# Edits to an antibody Fv directed at a Spiribacter DUF4325 protein

The target is a DUF4325 domain-containing protein from Spiribacter. The site considered here spans a helical surface, a neighbouring strand and adjoining loops, and mixes hydrophobic with acidic side chains.

Target sequence: MTSAIKPEGSDLASRATGAALRESIEQSARDDGLATVDLSGVQTLAESFADEAFGVLALRHGVDWVVEHVEFHGASEAVLTTIARVIDRRYPVEVA

Starting Fv: VH: DVQLQESGPSLVKPSQTLSLTCSVTGDSIRLNVWSWIRKFPGNRLEYMGYVDFIGSTYYNPSLKSRISITRDTSKNQYYLDLNSVTTEDTATYYCANILLDYWGQGTLVTVSA VL: DIVLTQSPATLSVTPGNSVSLSCRASQSVSNHLHWYQQKSHESPRLLIKFASTLESGIPSRFSGSGSGTDFTLSINSVETEDFGMYFCQQGVTPNSTFGGGTKLEIK

The two are predicted to dock like this:
Amino acid sequence: MTSAIKPEGSDLASRATGAALRESIEQSARDDGLATVDLSGVQTLAESFADEAFGVLALRHGVDWVVEHVEFHGASEAVLTTIARVIDRRYPVEVA
Amino acid sequence: DVQLQESGPSLVKPSQTLSLTCSVTGDSIRLNVWSWIRKFPGNRLEYMGYVDFIGSTYYNPSLKSRISITRDTSKNQYYLDLNSVTTEDTATYYCANILLDYWGQGTLVTVSA
Amino acid sequence: DIVLTQSPATLSVTPGNSVSLSCRASQSVSNHLHWYQQKSHESPRLLIKFASTLESGIPSRFSGSGSGTDFTLSINSVETEDFGMYFCQQGVTPNSTFGGGTKLEIK
């Protein structure tokens, strides 16, 4: 049973902790082929944190890699919307 | 502008699978999160679940053993499958984005022998 | 599940008068409480997002207030097109829930 990565706190705003989350995601993907990120209890997700954790992840590895290796659990509607936006900003994709 | 349109059968027999399609125009579904909601007779709304931009899902616990939400980004569509339906699944089904500010027009599905 | 209790179930009002609709949550939803209007044979229409933010295109006679567990939708000077069902909805958890609705009808 693979443990979920759960960032500490309900208000995630720091780029440093965002980068730490990104590194944990990369490690889980290497070790297990999948990173599960538990965002339950997160009320506020600053764009700076989200960009550092997920936007830079998409920039480094591509959106398809993120799709293949990352899952989000427990996230509010607002949190999921923010994550989608920061990924889109770094790697916008158009479907004809 | 983003537009959503539900399609599928209006009548389904008990024990069958209810299958609906949401066709999205005006934006790509790939990097968004998409929901299904239903409204029962008597005006009760129930959130059914979502599929997110990486293909992960959330399902209402009351439906978890019977529900599947999937997507096909090449067709810009996402889908609802509800297994083993009964007459209690008769409702108007809506597709919507995760923030519930864009809704389809709704499709009434009747479950009847 | 977070239960949203709306009151009253039915509210009769003469056009031109003002009304307030209540939504109470069984536990805190912070400001993640949204208000919808649904008229017969139409899809729900978002009115107020995040407790108090008016959605673009919604008349300014609609307003929202509250946080945590107690929320209010106010309609100043009700117009005939305002009659219908009103729902609150919380999005603070993946298991989103709706209130049971308030029917606003002509007195």
């Amino acid at each position: 049973m693979t443990s979920a990565i759960k960032p500490e706190g309900s208000d995630l705003a720091s780029r440093a902790t965002g980068a730490a989350l990104r590194e944990s995601i990369e490690q889980s993907a290497r070790d297990d082929g999948l990173a599960t990120v538990d965002l339950s209890g997160v009320q506020t997700l600053a764009e700076s944190f989200a960009d550092e954790a997920f936007g830079v992840l998409a920039l480094r590895h591509g959106v398809d890699w993120v799709v293949e290796h990352v899952e989000f659990h427990g996230a509010s509607e607002a949190v999921l919307t923010t994550i989608a936006r920061v990924i889109d900003r770094r790697y916008p994709v158009e479907v004809a | 502008d983003v537009q959503l349109q539900e399609s599928g059968p209006s009548l389904v027999k008990p024990s069958q699978t209810l299958s609906l399609t949401c066709s999205v125009t005006g934006d790509s579904i790939r990097l968004n999160v998409w929901s299904w909601i239903r409204k029962f007779p008597g005006n009760r709304l129930e959130y059914m679940g979502y599929v997110d931009f990486i293909g992960s899902t959330y399902y209402n616990p009351s439906l978890k053993s019977r529900i599947s939400i999937t997507r096909d980004t090449s067709k810009n569509q996402y889908y609802l499958d509800l297994n083993s339906v009964t007459t209690e699944d008769t409702a108007t089904y809506y597709c919507a984005n995760i923030l519930l500010d864009y809704w389809g027009q709704g499709t009434l599905v009747t479950v009847s022998a | 599940d977070i239960v949203l209790t709306q009151s009253p179930a039915t509210l009769s009002v003469t056009p031109g008068n003002s009304v307030s609709l209540s939504c109470r949550a069984s536990q805190s939803v912070s400001n993640h409480l949204h208000w919808y209007q649904q008229k017969s044979h139409e899809s729900p229409r978002l009115l107020i997002k995040f407790a108090s933010t008016l959605e673009s295109g919604i008349p300014s006679r609609f307003s929202g207030s509250g946080s945590g567990t107690d929320f209010t939708l106010s309609i100043n000077s009700v117009e005939t097109e305002d009659f219908g069902m009103y729902f609150c909805q919380q999005g603070v958890t993946p298991n989103s829930t709706f209130g049971g609705g308030t029917k606003l009808e002509i007195k």

All structures and binding effects described here are computed, and none is an experimental measurement. Binder residues are marked HC (heavy chain) or LC (light chain), and unmarked residues belong to the target. Numbering is sequential along each chain.

In the starting model, HC F53 in CDR-H2 lies against target F72, I83, A84 and I87, while HC V33 and HC Y50 cover L80. CDR-H3 rests on E77, which forms hydrogen bonds with LC Q89 and LC G91. Each design is compared with the reference, meaning the best design so far, initially this Fv.

## Design 1: HC L31Y/F53Y/I54S

With HC L31Y/F53Y/I54S in place, binding is expected to stay about level with the reference. In CDR-H1, HC Y31 keeps the leucine's contact with D88 and also reaches target Y91. In CDR-H2, HC Y53 retains F72, I83 and A84 but loses I87, and the small HC S54 keeps V67 while giving up E71 and F72. Gains and losses may offset each other, and the edits are not kept.

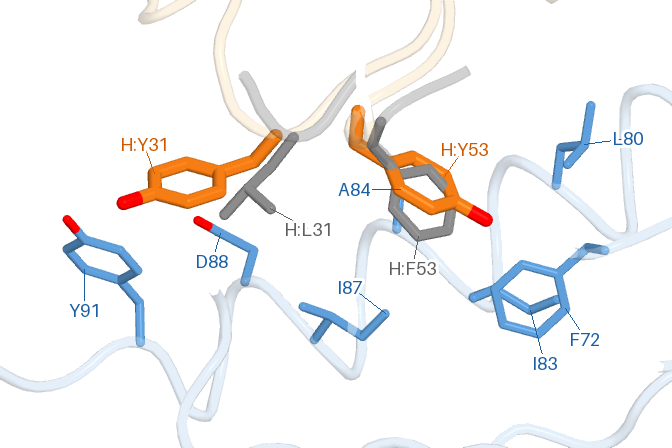
HC F53Y and HC L31Y near target F72, I83, A84, D88 and Y91, with old side chains in gray, new ones in orange and target residues in blue. The close-ups each come from a single predicted structure, whose polar contacts are dashed; the text follows the consensus of the predictions, so the two can differ.

## Design 2: HC L100R

With HC L100R, the binder is predicted to hold the target far more firmly. Neither leucine nor arginine makes a stable target contact from this CDR-H3 position, so the effect appears indirect. E77 changes partners, losing its hydrogen bonds to LC Q89 and LC G91, gaining one to framework HC Y47, and settling against that tyrosine and HC V33. This rearrangement may account for the gain, and a positive charge may also suit the acidic site. This design becomes the reference.

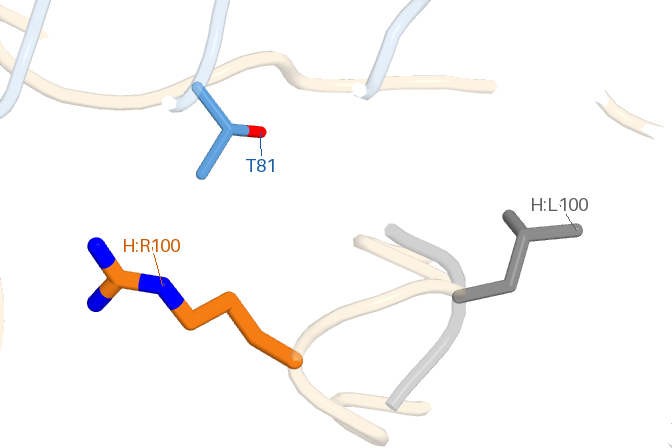
HC L100R near target T81, with the old binder superimposed on the new pose.

## Design 3: HC S28W/S56I

Introducing HC S28W/S56I sharply lowers predicted affinity. HC S28 in CDR-H1 only grazes V93, E94 and V95, and tryptophan finds no lasting contact. In CDR-H2, HC S56 touches F72 and hydrogen-bonds to its backbone, whereas isoleucine lacks the hydroxyl and lies against E71. HC D52 also leaves L80, and HC I54 leaves V70 and E71. A loosened hold on the strand is a plausible cause, although neither edit is tested alone. Both are discarded.

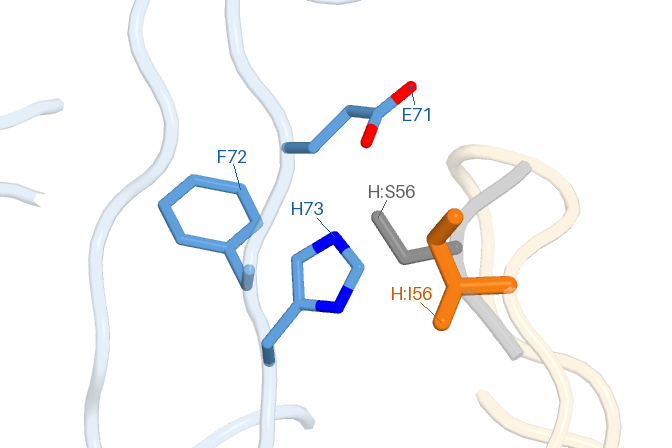
HC S56I beside target E71, F72 and H73.

## Design 4: HC L31I/D52N

On this prediction, HC L31I/D52N would make binding much weaker. In the reference, HC L31 rests on D88 and HC D52 in CDR-H2 on L80. The edits move a side-chain branch and remove a negative charge, but the variant cannot be placed reliably on the target, so there are no new contacts to interpret. The reference stands.

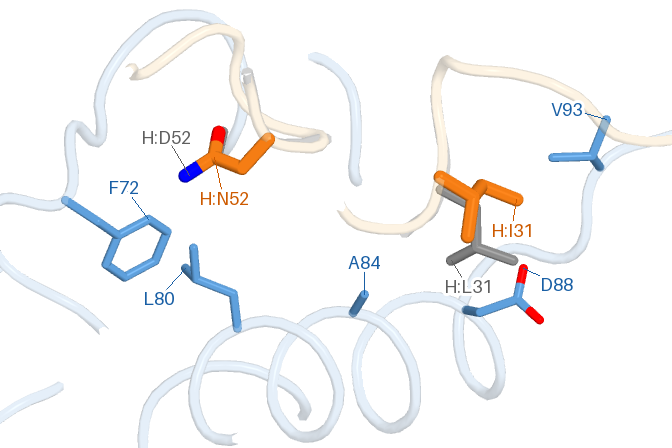
HC L31I and HC D52N with target F72, L80, A84, D88 and V93.

## Design 5: LC H32Y

Relative to the reference, LC H32Y makes the Fv a poorer binder in the model. Both histidine and tyrosine at this CDR-L1 position hydrogen-bond to the backbone of Q43. The larger ring adds contact with A78, while HC I54 loses E71 elsewhere in the interface. This suggests that a local gain can disturb the fit of the other chain. The edit is not adopted here.

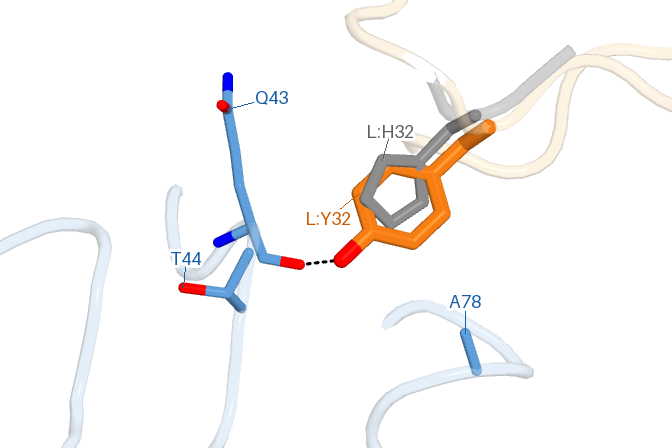
LC H32Y beside target Q43, T44 and A78.

## Design 6: LC T93I

The next edit is LC T93I, which is predicted to impair binding. Threonine and isoleucine both merely brush S76 from CDR-L3, so the contacts do not explain the decline. The threonine is retained.

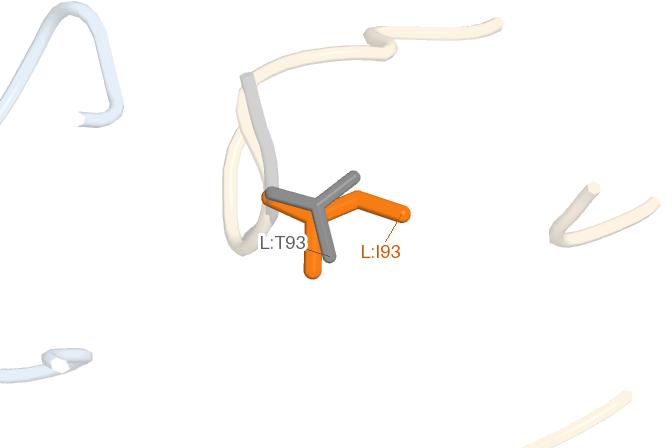
LC T93I, with no target residue near enough to be drawn.

## Design 7: HC I54T/LC H32Y

Once HC I54T/LC H32Y is introduced, binding is expected to increase over the reference. HC I54 spans V67, V70, E71 and F72, whereas the smaller threonine touches only V70 and F72. LC Y32 keeps the bond to the Q43 backbone and adds packing against T44 and A78.

Because LC H32Y alone is unfavourable against the same reference, HC I54T makes the difference in this pair, though its effect without the tyrosine is unknown. A compact, partly polar residue beside the strand may let both chains seat together. Both edits are carried forward.

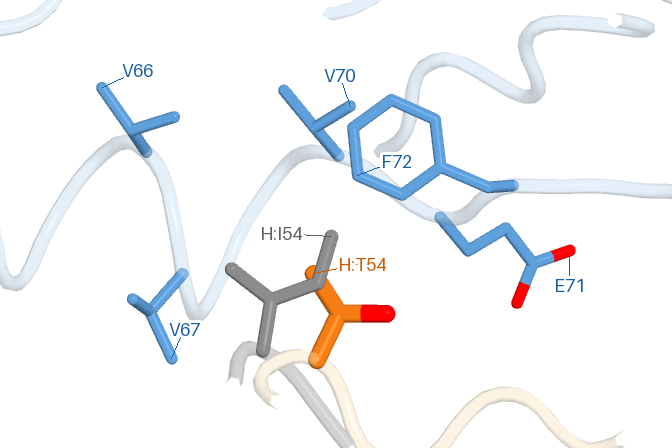
HC I54T beside target V67, V70, E71 and F72.

## Design 8: HC D52E

With HC D52E, the modelled binder holds the target less firmly. Glutamate preserves both the charge and the contact with L80, and HC I98 gains packing against E77. The contacts show no obvious penalty, although a longer acidic side chain may be harder to accommodate beside a leucine. The reference is unchanged.

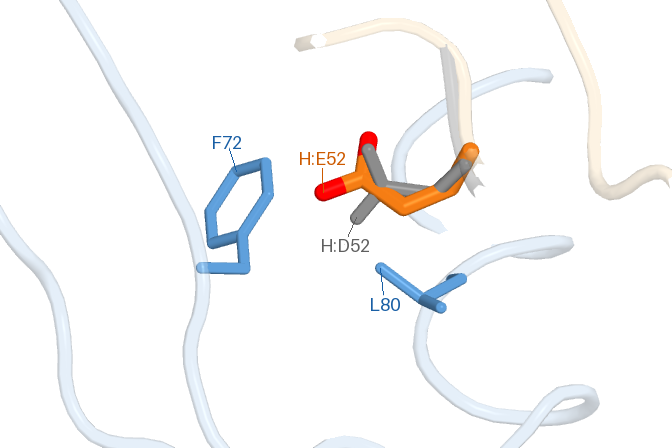
HC D52E beside target F72 and L80.

## Design 9: HC I29P/R30G/I98T

Introducing HC I29P/R30G/I98T raises computed affinity. In CDR-H3, HC I98 only skims E77, whereas threonine forms a hydrogen bond to it, a natural pairing of hydroxyl and carboxylate. In CDR-H1, HC position 29 has no stable target contact before or after. HC R30, which pairs with D64 in the starting model, has no regular partner in the reference, and glycine there lightly touches D88.

Neighbouring HC L31 gains contact with V67, A84 and I87, while HC Y50 loses E77. Proline and glycine may reshape the loop so that the leucine reaches this hydrophobic patch, but the contributions cannot be separated. All three edits enter the reference.

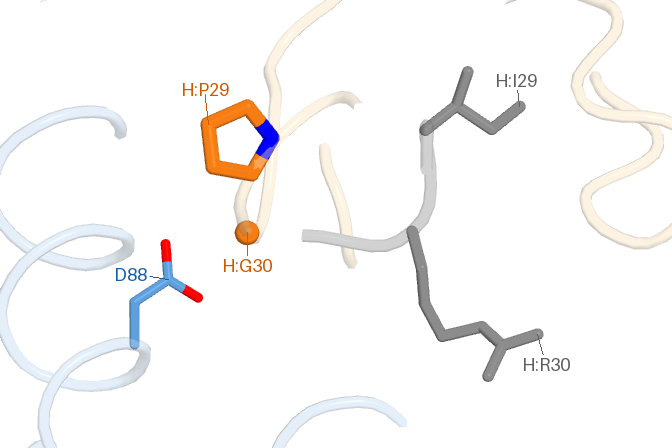
HC R30G and HC I29P near target D88, with the old binder superimposed on the new pose.

## Design 10: HC V33Y/HC R100K/LC V92S

According to the prediction, HC V33Y/HC R100K/LC V92S would weaken binding. HC Y33 in CDR-H1 contacts E77 and L80 as valine does, and HC K100 loses the arginine's faint contact with D88. In CDR-L3, LC V92 lies against Q43, whereas serine only grazes V42, Q43 and S76.

Hydrogen bonds form from LC Q89 to E77 and between the backbones of LC G91 and A78. However, HC S35 loses its bond to E77, HC F53 leaves L80 and HC L31 leaves V67. The light-chain gains apparently fail to offset the losses, and the edits are dropped.

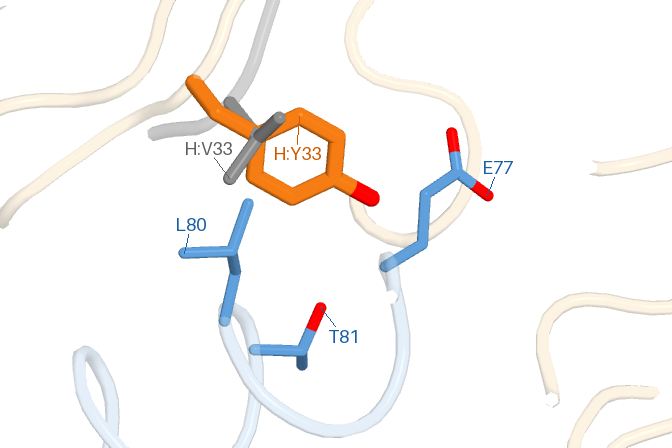
HC V33Y beside target E77, L80 and T81.

## Design 11: HC D52N/LC N95Q

Compared with the reference, HC D52N/LC N95Q yields a poorer predicted binder. HC N52 stays on L80 and adds a hydrogen bond to the F72 backbone, while LC position 95 in CDR-L3 has no persistent contact in either form. The backbones of LC G91 and LC V92 gain bonds to A78 and S76, respectively. Meanwhile, E77 loses its bonds to HC S35 and HC Y47, and HC L31 loses V67. The bonds around E77 may be worth more than those gained. Neither edit is kept.

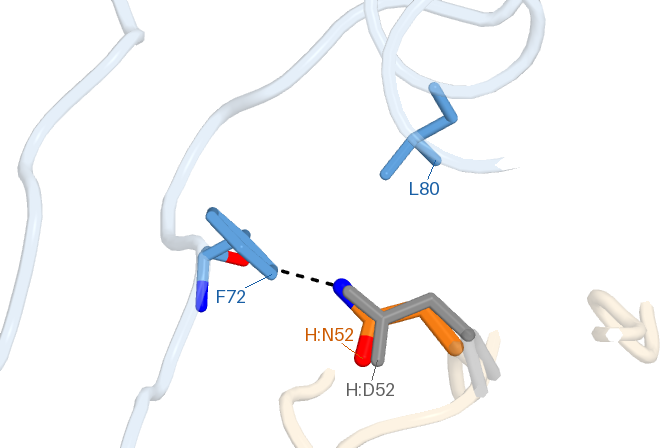
HC D52N beside target F72 and L80.

## Design 12: HC F53Y/G55L

Consider HC F53Y/G55L, which is expected to hurt binding. HC Y53 keeps F72, L80 and A84 and hydrogen-bonds to the L80 backbone, but loses I83. HC position 55, also in CDR-H2, makes no sustained contact as glycine or leucine, and HC L31 loses packing against D88. The hydroxyl may fit this hydrophobic patch poorly in the current pose, or the loop may need glycine's flexibility. The reference is retained.

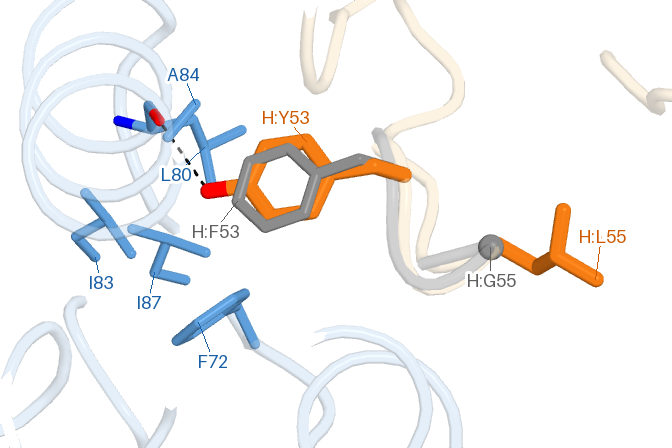
HC F53Y and HC G55L with target F72, L80, I83, A84 and I87.

## Design 13: HC F53V

Once HC F53V is made, binding is expected to fall far below the reference. Phenylalanine bridges F72 on the strand and L80, I83 and A84 on the helix. The valine variant has no dependable binding geometry, plausibly because its short side chain cannot span that patch. HC F53 stays.

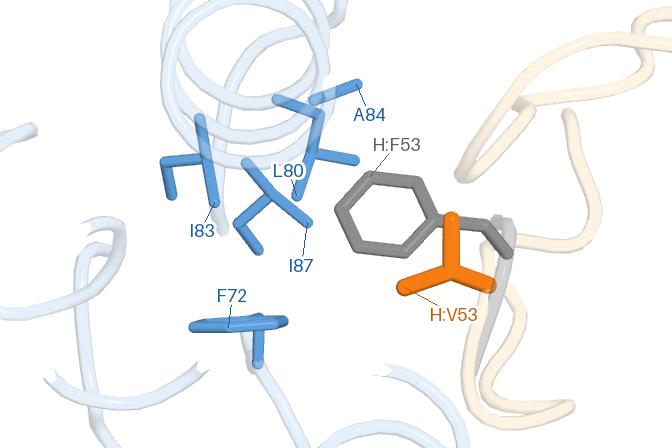
HC F53V with target F72, L80, I83, A84 and I87.

## Design 14: HC L31Y

With HC L31Y, the binder is predicted to hold the target much less firmly. Leucine sits against V67, A84, I87 and D88, with a backbone hydrogen bond to D88. Tyrosine keeps only I87 from this set and reaches V63 and V93 instead. The same edit is tolerated in design 1, alongside other edits and before the leucine occupies this patch, so the ring may be too bulky for the closer fit. It is discarded.

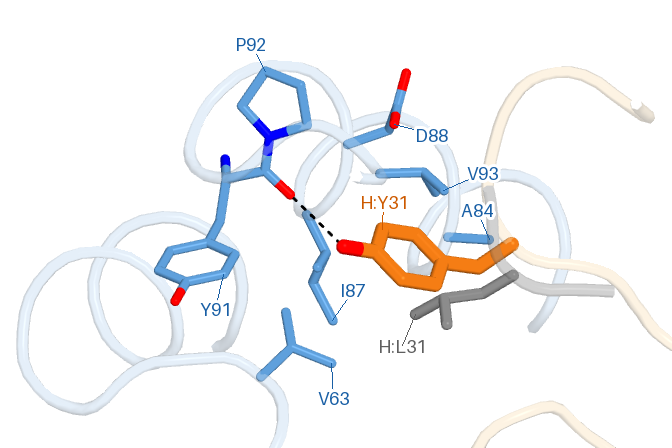
HC L31Y among target V63, A84, I87, D88 and V93.

## Design 15: HC D52I/LC F50W

Introducing HC D52I/LC F50W greatly reduces modelled affinity. In the reference, HC D52 adjoins L80 and LC F50 in CDR-L2 covers A78. One edit removes a polar group and the other enlarges a ring, but the resulting complex is too uncertain to show which matters. The reference stands.

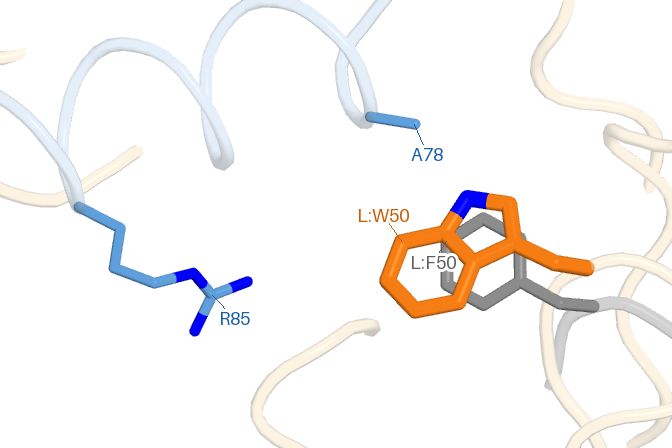
LC F50W with target A78 and R85.

## Design 16: HC G30R

On this prediction, HC G30R would leave binding about the same. Restoring arginine replaces a glancing contact with D88 by packing against target Y91, while HC L31 loses V67 and its backbone bond to D88. These changes may balance, and glycine appears not to be essential here. The reference keeps HC G30.

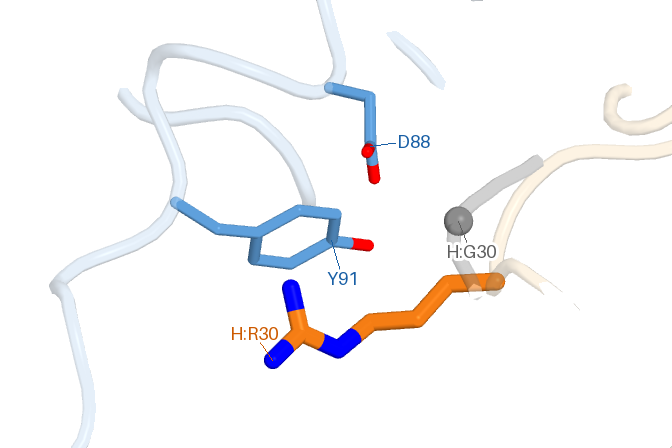
HC G30R beside target D88 and Y91.

## Final design: HC I29P/R30G/I54T/I98T/L100R with LC H32Y

The best design overall is design 9, which includes the edits from designs 2 and 7. It is predicted to bind far better than the starting Fv, and its interface is modelled with confidence.

Final Fv: VH: DVQLQESGPSLVKPSQTLSLTCSVTGDSPGLNVWSWIRKFPGNRLEYMGYVDFTGSTYYNPSLKSRISITRDTSKNQYYLDLNSVTTEDTATYYCANTLRDYWGQGTLVTVSA VL: DIVLTQSPATLSVTPGNSVSLSCRASQSVSNYLHWYQQKSHESPRLLIKFASTLESGIPSRFSGSGSGTDFTLSINSVETEDFGMYFCQQGVTPNSTFGGGTKLEIK

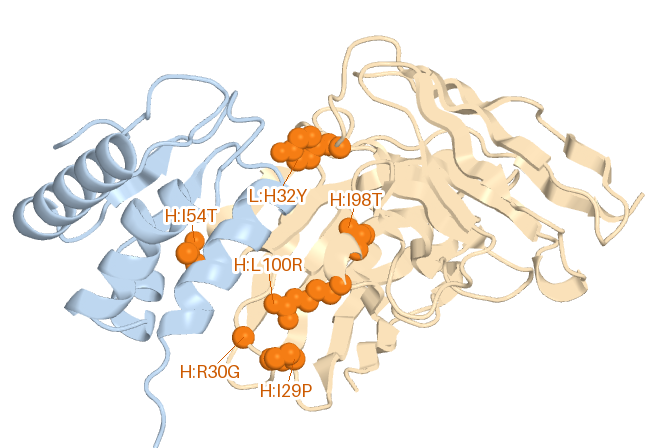
The final complex, with the target in pale blue, the binder in pale orange and side chains that differ from the start as orange spheres.

## What the target wants from a binder

The predictions favour hydrophobic cover where the strand and helices meet, with phenylalanine at HC 53 against F72, L80, I83 and A84, and leucine at HC 31 against V67, A84 and I87. Along the strand they favour small polar residues, with HC T54 on V70 and F72 and HC S56 bonded to the F72 backbone. Nearby HC D52 adjoins L80, and every design replacing it fares worse.

For E77, the preferred setting is a cluster of hydroxyls from HC S35, HC Y47 and HC T98, flanked by HC V33 and HC L99. Arginine at HC 100 is strongly favoured over leucine despite little direct contact. On the light chain, LC F50 and LC Y32 cover A78, the latter favoured only together with HC T54, while LC V92 and LC P94 rest on the target's loops.

The predictions argue against shrinking HC F53, enlarging a well-seated HC L31, placing isoleucine at LC 93, or trading the heavy-chain hydrogen bonds to E77 for new bonds elsewhere.